The starting design is a 94-residue minibinder set against a ParE-like toxin domain protein from a gammaproteobacterial type II toxin-antitoxin system.

Target: MSDEQNEIDVYESRRFTSALKKLSDSQLKIVEDEIDVIIKTPEIGVAKKGDLSHIRVHKFDVTNSQALLGYCWNETSIEIYLLS

Starting binder: MSEREREEREREIARLEAEIARLSRELIRLAREMGKEGGWLVLAIYEDGEIVAAGFRVIAPPEPGAERAEEYMEEFYRLAERFSDAFLRLEELE

Computed backbone of the complex, before any changes:
């Protein structure tokens, strides 16, 4: 259902693609599932402090490795700026 | 390690925080100009406490066919890459 994101709304750096290619199928699923969670529920990440409070960090395990997603999410550009 | 090295690390952290704040504000301004919902994310994968893979992904880029869409997205990607590099350096120092 939500894994049918074959519209034109995703761009990734070549380094991002290369990072994912190093992962096993099970590790890749973990990473992509966590990205999907962030897209649907951006507030799960821990907001940084001060001027960086619009940036969130989500740390998680990928089997025996750690992974980190740092992100900024703009649901509506005006509302997000007013709340930060 | 020495007191001097700790002070230099704290100064670098402050510089990175200021740079990240500026870059994110520019990215947010570009998103506003495009009228887009979405965001960008940075991924890092660690082995033995070291980053061994990293990159960024942009979600919800501009509508196809918009006259200025390619110009906006090219600037957006360039800034997002700088953001990603600065963010990851900060995470290594923290």
């Amino acid at each position: 259902m939500s894994d049918e994101q074959n519209e034109i709304d995703v761009y990734e750096s070549r380094r991002f693609t290369s990072a994912l290619k190093k992962l096993s199928d099970s590790q890749l699923k973990i990473v992509e599932d966590e990205i999907d969670v962030i897209i649907k529920t951006p507030e799960i990440g821990v907001a940084k402090k001060g001027d960086l409070s619009h940036i969130r960090v989500h740390k998680f395990d990928v089997t025996n490795s750690q992974a980190l997603l740092g992100y900024c999410w703009n649901e509506t550009s005006i509302e997000i700026y007013l709340l930060s | 390690m020495s007191e001097r090295e700790r002070e230099e690390r704290e100064r670098e952290i402050a510089r990175l925080e200021a740079e990240i704040a500026r870059l994110s504000r520019e990215l947010i301004r570009l998103a506003r100009e495009m009228g887009k919902e979405g965001g960008w994310l940075v991924l890092a994968i660690y082995e033995d406490g070291e980053i061994v893979a990293a990159g960024f992904r942009v979600i919800a880029p501009p509508e196809p066919g918009a006259e200025r869409a390619e110009e906006y997205m090219e600037e957006f990607y360039r800034l997002a890459e700088r953001f990603s590099d600065a963010f990851l350096r900060l995470e290594e120092l923290e």

The binder's first strand pairs with the target backbone from Gln66 to Asn74, and its second with the stretch from Asp9 to Ser13. Two flanking binder helices add nonpolar contacts and salt bridges. Every structure here is a model, and every verdict on binding is a prediction computed from the modeled interface, not a measurement.

## Tyr77→Phe

Binder Tyr77, in the second helix, rests against target Tyr11. Removing its hydroxyl leaves predicted binding about level, so the starting design remains the incumbent, the best so far. Phe77 keeps that contact and adds target Glu12, though backbone bonds to target Cys72 and Asn74 drop out elsewhere. The hydroxyl seems dispensable.

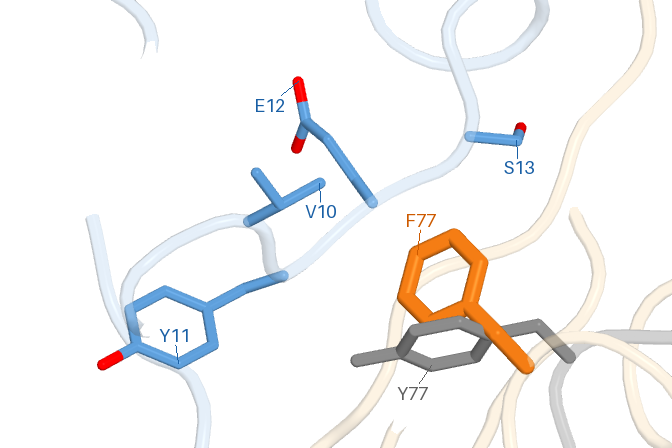
Tyr77→Phe beside target Tyr11 and Glu12, with the old side chain gray, the new one orange and target residues blue. In every panel, a dashed line is a polar contact in that particular model; the description keeps to bonds found in a majority of the models.

## Asp85→Glu

In the same helix, binder Asp85 forms a salt bridge with target Arg15. The longer acid scores alongside the incumbent and is not kept. Glu85 only grazes Arg15, suggesting that this bridge contributes little.

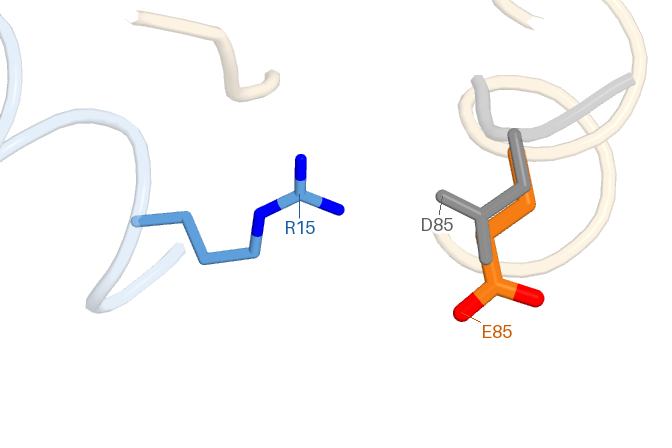
Asp85→Glu with target Arg15.

## Gly38→Pro

Binder Gly38, early in the first strand, makes a backbone hydrogen bond with target Asn74. Proline brings a predicted gain, and this mutant becomes the incumbent. The bond gives way to a contact with target Ile78, while the binder also picks up target Leu82 and Lys22. Proline may help by stiffening the strand's entrance.

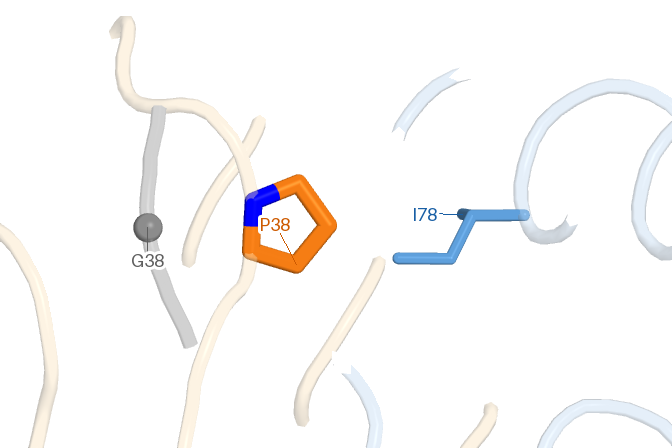
Gly38→Pro near target Ile78, with the old binder laid onto the new pose.

## Gly39→Leu/Phe56→Ile

Binder Gly39, in the first strand, only brushes target Cys72 and Trp73; Phe56, in the second, lies against target Ser13 and bonds to it through the backbone. The pair is predicted to improve binding, and both swaps carry forward. Leu39 meets target Ile39 and Tyr71, and nearby binder Leu41 trades target Phe16 for Ile35, Ile38 and Leu69. Ile56 keeps the backbone bonds but loses the packing. Better filling of a hydrophobic surface is plausible, though neither swap is tested alone.

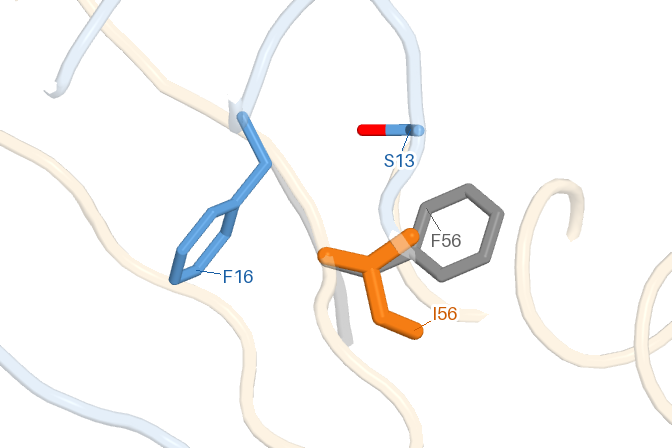
Phe56→Ile with target Ser13 and Phe16.

## Arg57→Gln

From the second strand, binder Arg57 lies across target Val10, Glu12 and Phe16, forming salt bridges with Glu12 and Glu32. The mutant scores below the incumbent. Gln57 preserves the packing and hydrogen-bonds to Glu12, but both bridges are gone, which points to the positive charge as what matters between these acids.

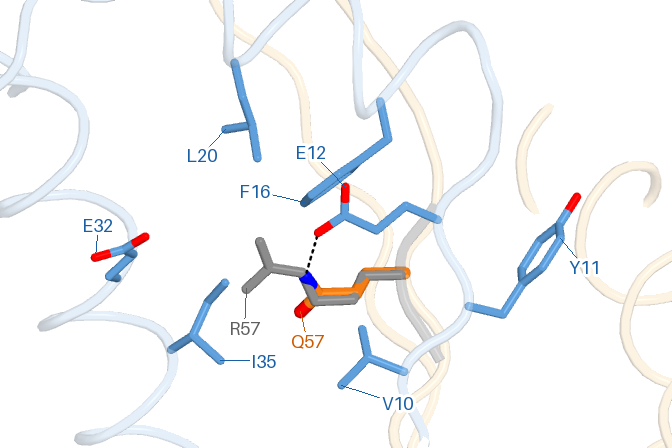
Arg57→Gln among target Val10, Glu12, Phe16 and Glu32.

## Ile56→Asn/Arg57→Tyr/Glu94→Gln

Binder Ile56 bonds to target Ser13, Arg57 bridges target Glu12 and Glu32, and the terminal Glu94 pairs with target Lys48. Together the swaps give a large predicted loss. Asn56 loses the backbone bonds, Tyr57 finds nonpolar contacts but no salt bridges, and Gln94 holds Lys48 by a hydrogen bond only. Losing arginine probably hurts again, but the blame cannot be divided.

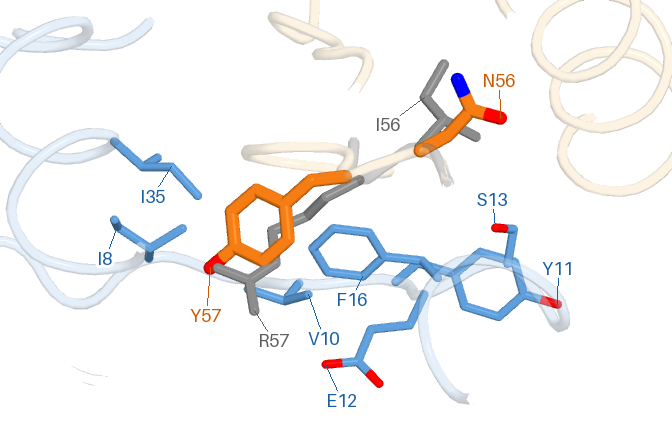
Arg57→Tyr and Ile56→Asn near target Ile8, Val10, Ser13, Phe16 and Ile35.

## Leu43→Glu

Midway along the first strand, binder Leu43 nestles among target Phe16, Val31 and Leu69. Glutamate is predicted to impair binding severely. It still reaches Phe16 and Leu69 but loses Val31. The likely cost is burying a carboxylate among hydrophobic side chains with no countercharge.

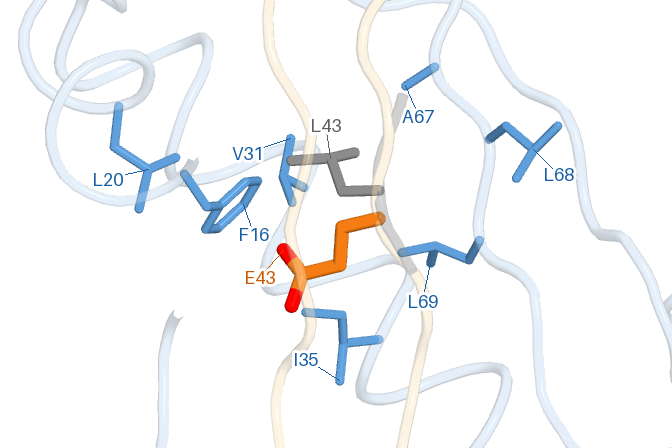
Leu43→Glu among target Phe16, Val31 and Leu69.

## Arg32→Tyr

Binder Arg32, in the first helix, leans on target Tyr81. The swap is a predicted loss. Tyr32 finds no lasting partner, and although binder Arg25 takes over Tyr81, that apparently does not replace what the long, flexible arginine offers at position 32.

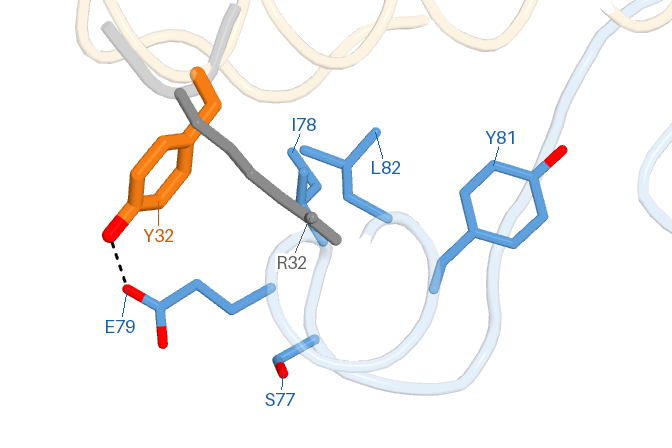
Arg32→Tyr near target Tyr81 and Leu82.

## Glu37→Arg

Near the start of the first strand, binder Glu37 has no persistent target contact in the incumbent. Reversing its charge scores above the incumbent, and Arg37 stays. It reaches target Ser77 and Ile80, and binder Trp40 shows its backbone bond with target Cys72 again. No salt bridge appears, so reach and better strand pairing may explain the gain.

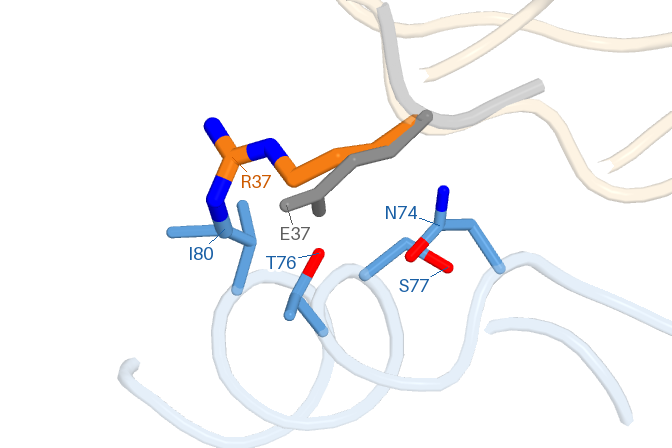
Glu37→Arg near target Ser77 and Ile80.

## Ala44→Glu/Glu47→Ile/Ala54→Gly

In the binder's first strand, Ala44 pairs with and touches target Leu68, while Glu47 skims target Ser65. Ala54, in the second, sits loosely by target Arg15, Phe16 and Ala19. This mutant scores far below the incumbent. All three positions keep their contacts, which therefore explain little, although binder Pro62 loses target Asn6 and Glu7. A charge pressed against Leu68 is a suspect, but unproven.

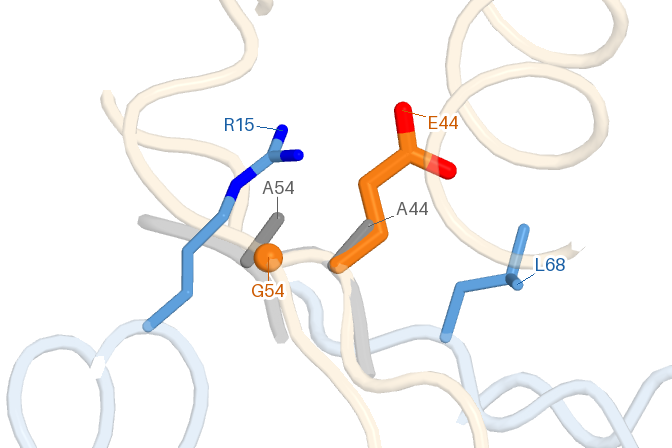
Ala44→Glu and Ala54→Gly with target Leu68 and Arg15.

## Ile59→Asn

Binder Ile59, in the second strand, lightly touches a mostly nonpolar patch including target Ile8, Ile35 and Ile39. The predicted loss with asparagine is large. Asn59 settles against Ile8 and the pose shifts, separating binder Leu39 from target Tyr71 and binder Pro62 from target Asn6 and Glu7. Even loosely packed, isoleucine seems to seat the strand in a way a polar amide cannot.

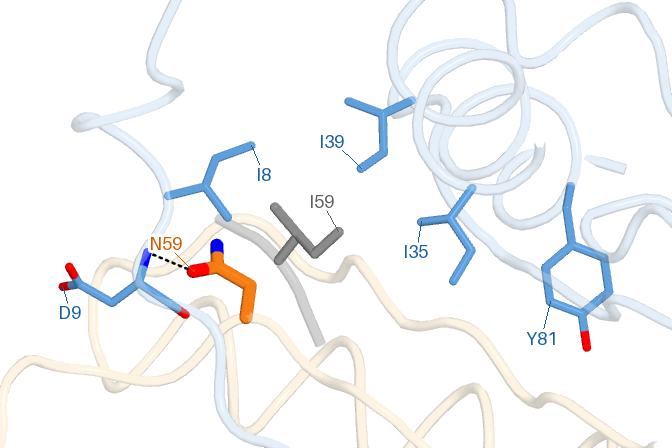
Ile59→Asn near target Ile8, Ile35 and Ile39.

## Tyr46→Ile

Late in the first strand, binder Tyr46 pairs its backbone with target Gln66 and covers Gln66 and Leu68. Predicted binding hardly moves, and tyrosine stays. Ile46 makes the same contacts, so the ring appears unnecessary.

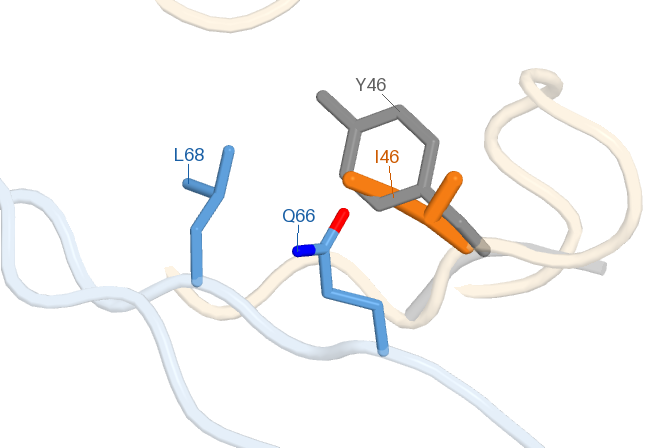
Tyr46→Ile with target Gln66 and Leu68.

## Ala54→Gly/Ala60→Leu/Pro61→Thr

All three sit in the binder's second strand: Ala54 hovers near target Arg15, Ala60 pairs with target Asp9, and Pro61 touches target Tyr81. The combination is predicted to improve binding and becomes the incumbent. Gly54 makes a backbone hydrogen bond to Arg15, Leu60 keeps the pairing, and Thr61 leaves Tyr81 and just grazes target Ile8. Binder Pro38 and Met73 gain contacts with target Asn74 and Asp9, respectively. No single swap can claim the credit, particularly as Gly54 also appears in an earlier, much poorer mutant.

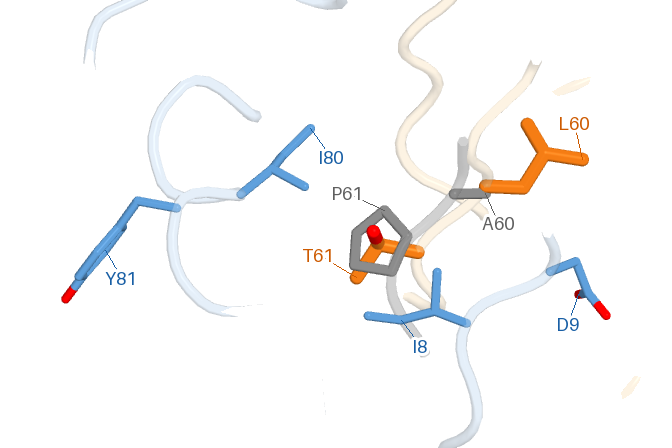
Ala60→Leu and Pro61→Thr near target Ile8, Asp9 and Tyr81.

## Leu39→Phe

Binder Leu39 now lies against target Ile39, Tyr71 and Trp73. Phenylalanine scores roughly even and is not adopted. It adds target Ile38, but binder Leu41 gives up target Leu69 and Tyr71 for Phe16. The extra bulk seems merely to redistribute the packing.

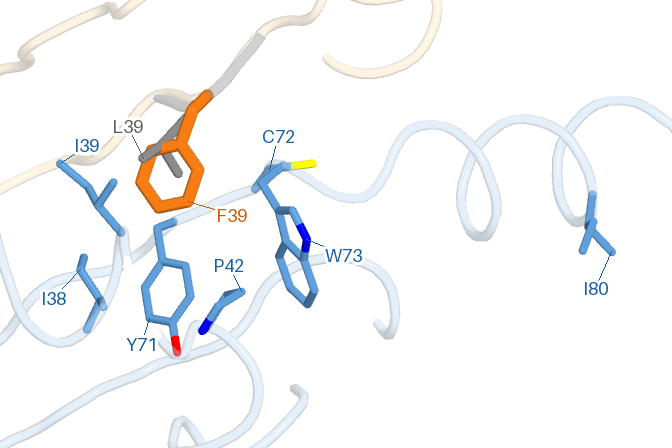
Leu39→Phe among target Ile38, Ile39, Tyr71 and Trp73.

## Phe83→Tyr

From the second helix, binder Phe83 contacts target Ile55 and Cys72. Adding a hydroxyl makes little predicted difference, and the incumbent stands. Tyr83 retains Ile55, loses Cys72 and gains no hydrogen bond, so the ring presumably does the work.

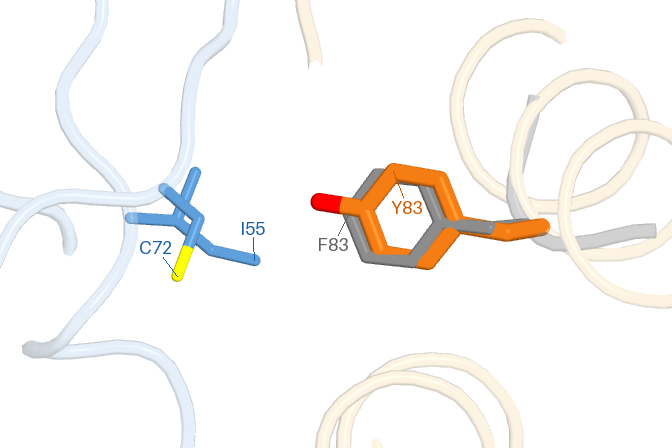
Phe83→Tyr with target Ile55 and Cys72.

## Ile56→Val

Binder Ile56 holds target Ser13 through its backbone. The smaller valine leaves predicted binding essentially unchanged, and isoleucine is retained. The hydrogen bonds survive, as expected if either strand-favoring side chain supports the same backbone geometry.

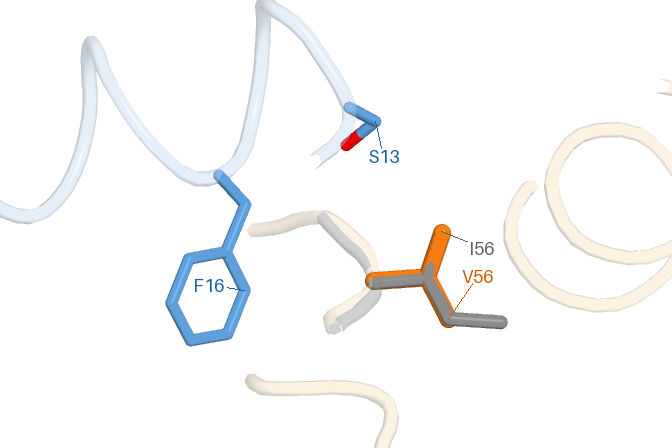
Ile56→Val with target Ser13 and Phe16.

## What this target wants

The best design carries Glu37→Arg/Gly38→Pro/Gly39→Leu/Ala54→Gly/Phe56→Ile/Ala60→Leu/Pro61→Thr. It scores far above the start, with a confidently predicted interface.

Final binder: MSEREREEREREIARLEAEIARLSRELIRLAREMGKRPLWLVLAIYEDGEIVAGGIRVILTPEPGAERAEEYMEEFYRLAERFSDAFLRLEELE

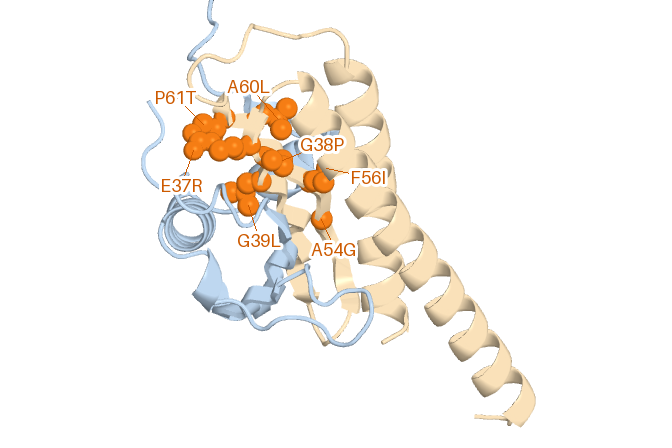
The final complex, with the target pale blue, the binder pale orange and side chains that differ from the start as orange spheres.

The predictions favor two binder strands that pair with the target's backbone and present hydrophobic side chains to its nonpolar face. Binder Leu39, Leu41, Leu43 and Ile59 cover the surface formed by target Phe16, Val31, Ile35, Ile39, Leu69 and Tyr71. Arginine is preferred at binder position 57, between target Glu12 and Glu32, and also at 32 and 37, with proline at 38. Gly54, Leu60 and Thr61 are supported only as a set.

Similar side chains are tolerated at binder positions 39, 46, 56, 77, 83 and 85, without predicted benefit. The models argue against a charge at 43, a polar amide at 59 and loss of the positive charge at 57, and, less certainly, against an acid at 44 or disturbing the backbone pairing at 56.